Minibinder design against a VRR-NUC domain-containing protein

The site on this VRR-NUC domain-containing protein posed a problem of mixed chemistry. Formed largely from loops and helices, it presented leucine, methionine, proline and phenylalanine side chains among charged groups and exposed backbone. A binder had to cover the greasy patches without leaving the polar atoms between them buried and unpaired.

Target sequence: MKLTLQHCMDRTHELGIPVYGDMKWRGKCKVEDADLASFFAWARRNYPQYEMLIFHPENEMPTNGGASFAYHTKSKNKGRLDGLADVICLPVKLGCPAFVMELKRLDFGKSCAGQKRQQAYMRQLMCLKSQIEHGAFACVCLGLDNAKQAFTEYVEKYG

Starting binder, a 68-residue minibinder: MTITIGKNPLFELYVDDEGRLRVRFRPAARRRMSRDQREAIRRFAETLNVGEFREVLRRAARRLRRRS

A model of the two together, with the target as the first chain:
């Protein structure tokens, strides 16, 4: 089946997945890796108590350095499990949800340009939906400021 | 052979060769983390072992076995 950017946006809404940002906004913006690196730096500075709980999942070959619960500005991540979110914050205690965030560019159209990215996004949505069904605080965030807002809301509600 | 998803001095999240997401707590975790917190992490890991993500994990495990 041929996907479109509009299908990606419509499906997000249909699945009831919260979006922080405007999926129709278009313009110059940072690439995802830059925003992701900035997000982790910000989170560690402002919420050091979550250092051991917040991480960027990786699909690493068993070699030196694995996925860590830290993230550098120059990501060396060569792969992720299909659909696994960009940011996970593990629950701080029983009864507290996990935070599960898919980070996209502020200009969503750039994040989902072309069939391959649209297909990957659809897989990401199904995993986010599954997490919502299991009680997670799961969302799509467009750009750094929206990611900060989402995590701040999570920490204020469940932290 | 396993796929490491995340690790730190207290614990590791990984996918085993049967395609299940597992948590391994290091000895320091007993001193530095409550039982409640460790159980919360284990329960989160189990949410990835069901539904749509289960097949994602199984595919990853098959790819790892083929490369070993």

The starting design laid its first two strands against the target stretch from M52 to P62 and against target F69. Its second helix ran from target L94 past L90 to Q131 and H134, and its third helix met target L81, L84, M126 and C127. All structures and outcomes here were computed, and none was measured. Each mutant was built on the best design so far, called the incumbent, and compared with it.

1. L57F left predicted binding about where it was. On the binder's third helix, L57 had only grazed target L81, and the phenylalanine packed against it properly. Binder T4 also gained a backbone hydrogen bond to target E60, while binder V50 lost target H134. The added contact brought no net benefit, and the starting design remained the incumbent.

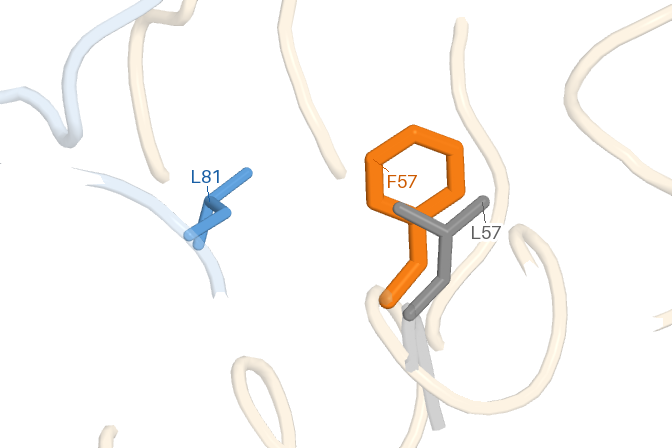
L57F beside target L81, with the old side chain in gray, the new one in orange and target residues in blue. Here and below, any dashes link polar atoms that lie close in one sampled model; the description keeps to bonds found in a majority of the models.

2. D36M came out far behind in the prediction. The aspartate, on the binder's second helix, had packed on target L94 and hydrogen-bonded to its backbone, whereas methionine only brushed target K93 and L94. Binder I5 also lost target L81. A nearby leucine did not make this a good place for a greasy residue, probably because the target loop offered backbone that suited a short polar partner.

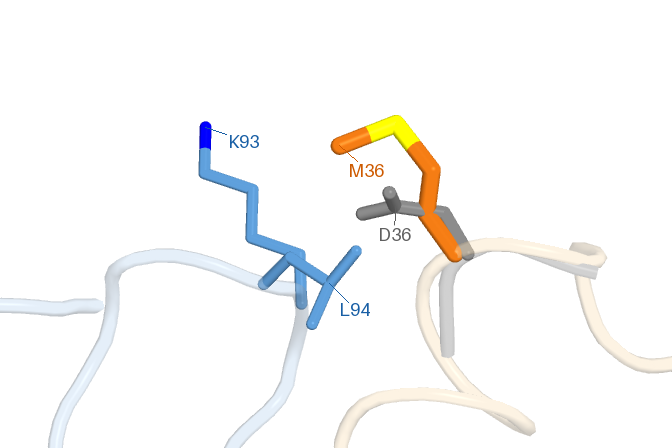
D36M with target K93 and L94.

3. D36L, R43W and T47Q together underperformed badly in silico. All three lay on the binder's second helix, where D36 and R43 had held target L94 and T47 had hydrogen-bonded to target Q131 and rested on H134. The mutant could not be placed on the target with confidence, so its contacts were unknown and the loss could not be assigned to one edit.

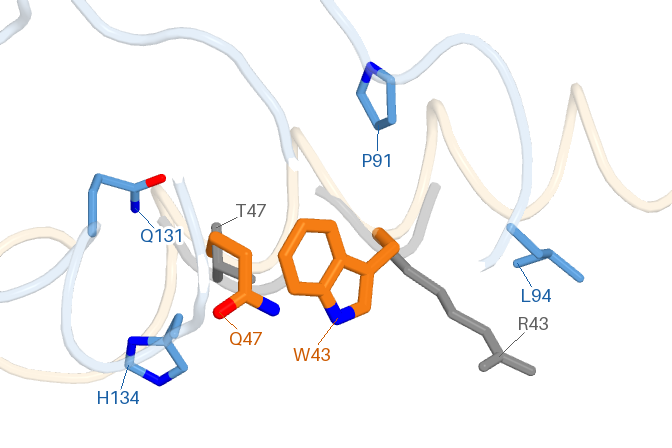
R43W and T47Q, laid onto the earlier design's pose, with target P91, L94, Q131 and H134.

4. With F53K, predicted binding was much weaker. F53, on the binder's third helix, had packed on target L84 and C127. Lysine kept C127 and made hydrogen bonds to its backbone and to target S130, but it gave up L84. The new bonds apparently could not pay for removing an aromatic ring and putting a charge in a largely nonpolar spot.

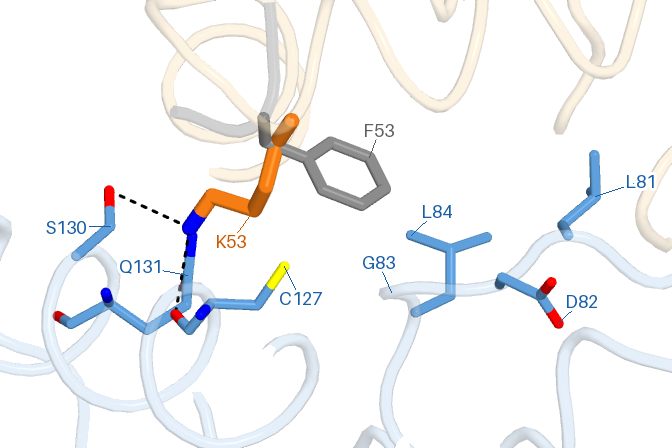
F53K among target L81, L84, C127, S130 and Q131.

5. The mutant carrying T47L, V50T and E52R ranked far worse. Leucine at binder position 47 still touched target H134 but could not hydrogen-bond to Q131. Threonine at loop position 50 lost the valine's contact with H134, and arginine at 52 packed on target M126 much as glutamate had. The missing hydrogen bond was one plausible cause and a positive charge near target R123 was another, but this mutant did not separate them.

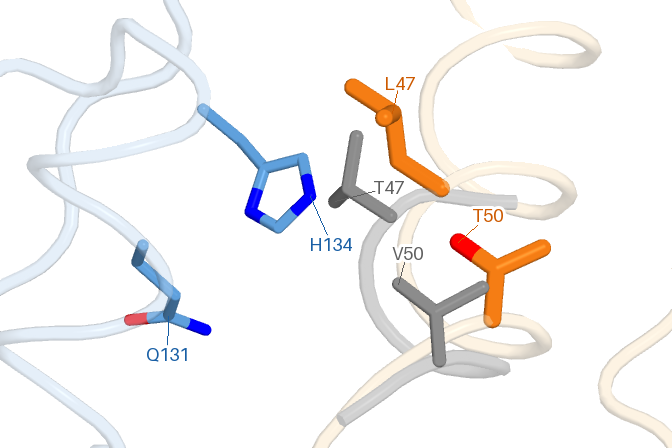
T47L and V50T with target Q131 and H134.

6. M1A, L13V and F53W made a binder much less likely to bind, by the model. The two shortened side chains lost their partners: target P62 for binder position 1, and target F55 and F69 for position 13 on the second strand. Tryptophan kept target L84 and C127, reached Q131 and hydrogen-bonded to the C127 backbone. Elsewhere, binder R59 came close to the like charge of target R123, and binder D36 lost its hydrogen bond. With so much changing, the tryptophan's own effect was unknown.

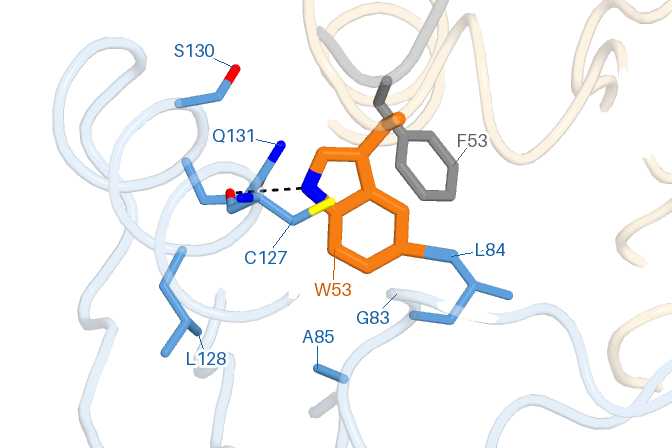
F53W with target L84, C127, S130 and Q131.

7. R43G ranked worse than the incumbent. The arginine had packed on target L94, and glycine left nothing to do so. The long hydrocarbon stem of arginine can cover a leucine while its charged tip stays in water. Glycine also tends to destabilize helices, so both lost packing and a looser second helix may have contributed.

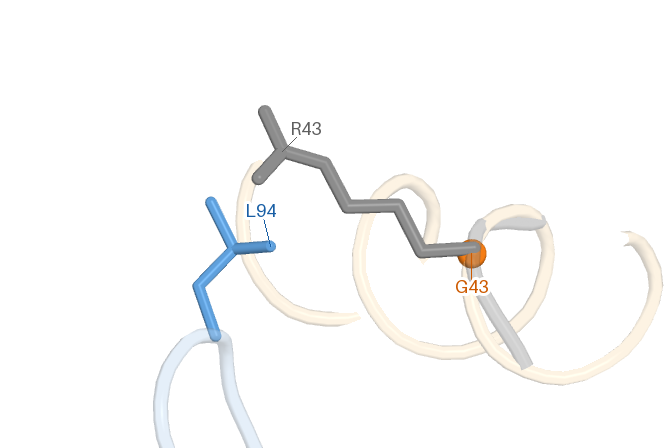
R43G beside target L94.

8. G6E outperformed the starting design in silico and became the incumbent. On the binder's first strand, glycine had made only glancing contact with target F55, A67 and F69, while glutamate packed on F55. Binder N8 and F11 lost target F69, and binder Q37 and F44 picked up target V92 and V100, although those two gains had also appeared in losing mutants. The benefit probably came from having a side chain to cover F55, and perhaps from a steadier strand, since glycine favors sheets poorly.

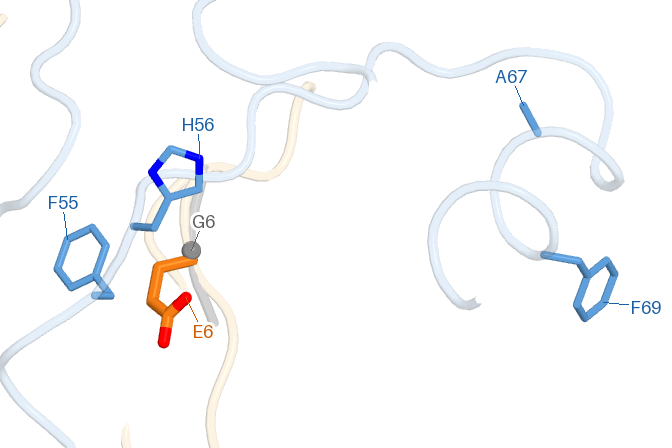
G6E with target F55, H56, A67 and F69.

9. Combining L13V, V15F and A60L gave far weaker predicted binding. The binder settled in a different pose, in which neither V13 nor F15 on its second strand had a steady partner; L13 had previously packed on target F55. Binder position 60, formerly just within reach of target L81, now packed on L90. This was the second large loss involving L13V, but again it came with other edits.

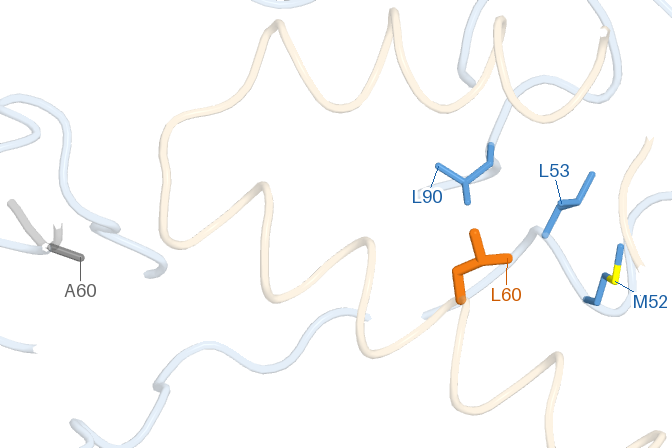
A60L, with the old binder laid onto the new pose, and target M52, L53 and L90.

10. G51T came out behind the incumbent in the prediction. In the loop between the binder's second and third helices, glycine had scarcely met target S130, and threonine packed against it. That gain did not explain the outcome. The turn may have needed a backbone shape that is easy for glycine and strained for a beta-branched residue.

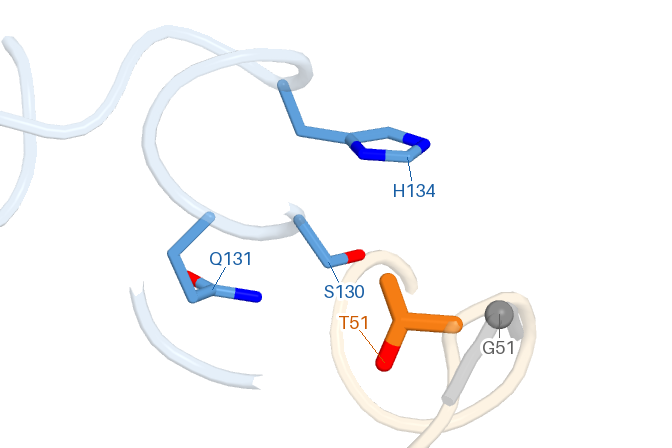
G51T near target S130, Q131 and H134.

11. N8A, F11M and R43M together ranked much worse. Alanine lost the packing and the hydrogen bond that binder N8 had made with target M52 and its backbone, and M43 only skimmed target L94. The pose shifted, with M11 leaving target L90 for F69 and a backbone hydrogen bond to S68. Binder I5 lost its own backbone bond to target E58, along with packing on P57 and L84. The new strand contacts seemed a poor substitute for the original arrangement.

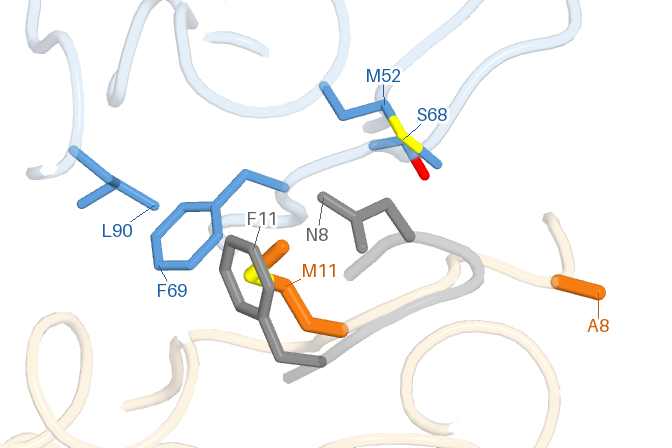
F11M and N8A with target M52, S68, F69 and L90.

12. F11E, E39K and L48A left the binder far less likely to bind, by the model. The original residues had packed on target L90, L94 and Q131, respectively, and the mutant had no reliable pose. It had put a charge against a leucine, reversed another charge near target K93 and shortened a hydrophobic side chain. Any of these could have mattered.

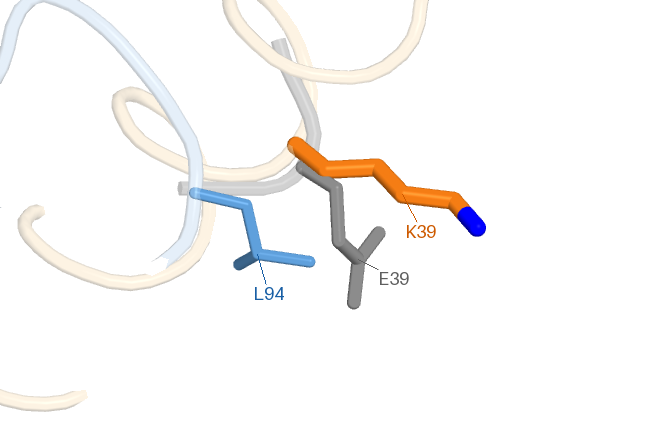
E39K beside target L94.

13. E6Y ranked about level with the incumbent. Tyrosine kept the packing on target F55, extended it to M52 and hydrogen-bonded to the M52 backbone, while binder L13 gained target L90. That two such different residues did equally well suggested that position 6 benefited from a side chain on F55 and did not depend on negative charge. E6 was retained.

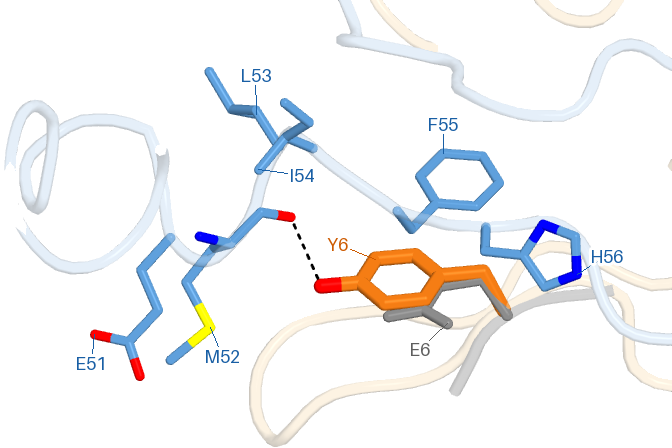
E6Y with target M52, F55 and H56.

14. D36S made no appreciable difference to predicted binding. In this incumbent, the aspartate packed on target L94 without the hydrogen bond seen at the start. Serine bonded to the L94 backbone through both its hydroxyl and its own backbone. Set beside D36M, this suggested that a short polar residue suited the position, charged or not. D36 stayed.

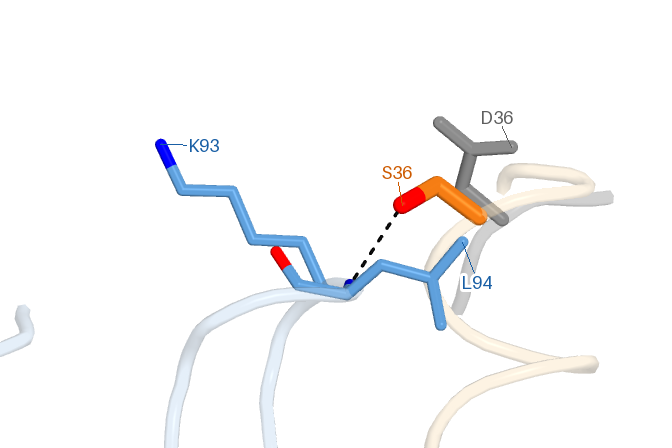
D36S with target K93 and L94.

15. With F11Y, E52W and R63Q, predicted binding was stronger, and all three edits were carried forward. Y11 kept the ring on target L90 and added packing on M52 and a hydrogen bond to its backbone. On the binder's third helix, W52 spread across target R123, M126 and C127, where glutamate had reached only M126, although binder F53 lost C127. Position 63 stayed peripheral, moving from the fringe of target M61 to that of R80. The two aromatic residues offered the likeliest explanation, but none of the edits was tested alone.

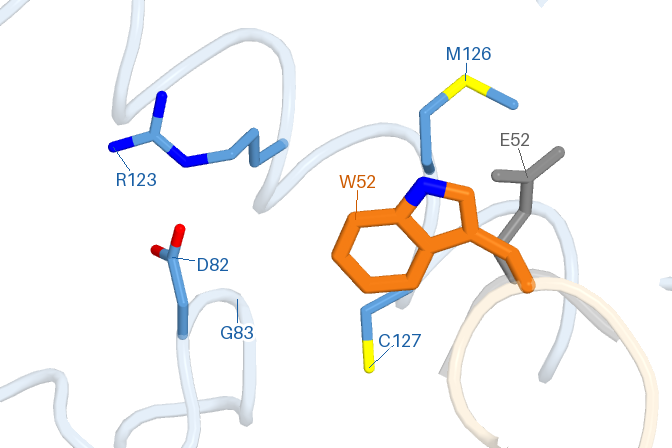
E52W with target R123, M126 and C127.

16. T47Q underperformed the new incumbent in silico. Glutamine still rested on target H134 but lost the hydrogen bond to Q131, and binder Y11 and V15 lost packing on target M52 and L81. Being polar was apparently not enough at this position, as the longer side chain may have overshot a partner that the threonine hydroxyl reached directly.

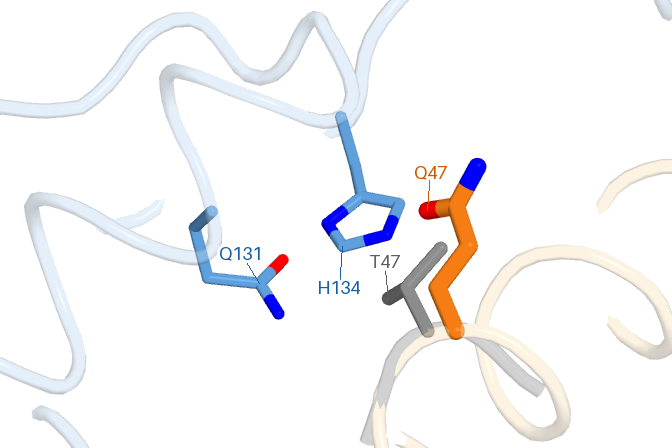
T47Q with target Q131 and H134.

17. R67A finished about even in the prediction. Near the binder's C terminus, arginine had packed on target M61 but sat close to the like charge of target R80. Alanine removed that pairing and most of the packing. The two effects may have cancelled, or this edge of the interface may have mattered little. R67 was kept.

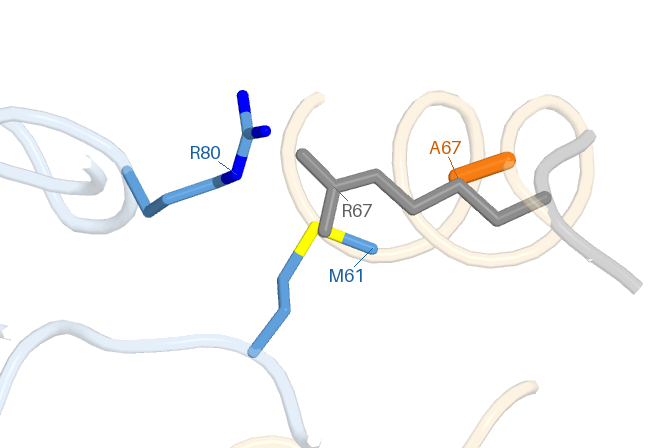
R67A with target M61 and R80.

18. T47S ranked much the same as the incumbent. Serine preserved both the hydrogen bond to target Q131 and the contact with H134, though binder R67 lost target M61. The threonine methyl group therefore seemed dispensable. Together with the glutamine and leucine mutants, this pointed to the short hydroxyl as the useful feature. T47 remained.

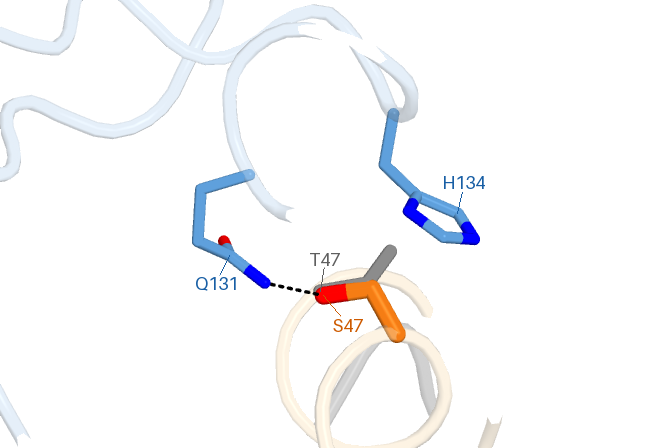
T47S with target Q131 and H134.

The best design overall was mutant 15, which carried G6E, F11Y, E52W and R63Q. It ranked better than the start, and its interface was predicted with confidence.

Final sequence: MTITIEKNPLYELYVDDEGRLRVRFRPAARRRMSRDQREAIRRFAETLNVGWFREVLRRAARQLRRRS

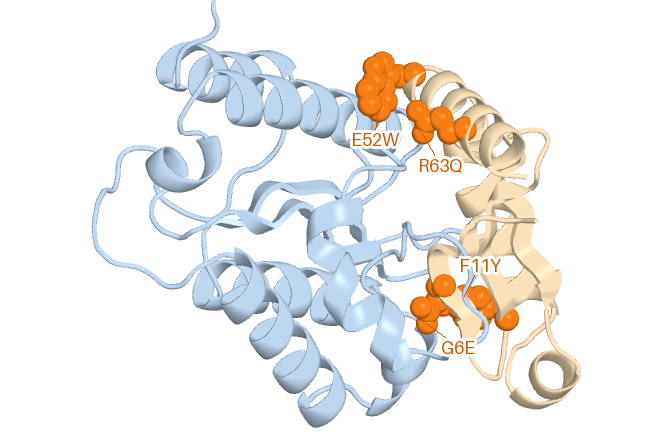
The final complex, with the target in pale blue, the binder in pale orange and the side chains that differ from the start as orange spheres.

Along the binder's strands, the predictions favored a side chain at position 6 to cover target F55, with glutamate and tyrosine serving equally. The best design also kept the backbone bond from I5 to target E58, L13 on target F55, and N8 and Y11 bonded to the backbone of target M52, although these were not tested singly.

On the second helix, they favored a short polar residue at 36 for the target L94 loop, a side chain at 43 long enough to cover L94, and threonine or serine at 47 for target Q131. Binder A40, I41 and F44, never edited, covered the hydrophobic patch around target L90 and P91. Glycine was preferred to threonine in the turn at 51. On the third helix, the favored design had phenylalanine at 53 against target L84 and, as part of a combined change, tryptophan at 52 across target R123, M126 and C127.

The predictions argued against lysine at 53, a long greasy residue at 36, glycine at 43 and longer side chains at 47, and more tentatively against shortening L13. Extra contacts alone were a poor guide, since those added at 51, at 57 and by tyrosine at 6 brought no predicted gain.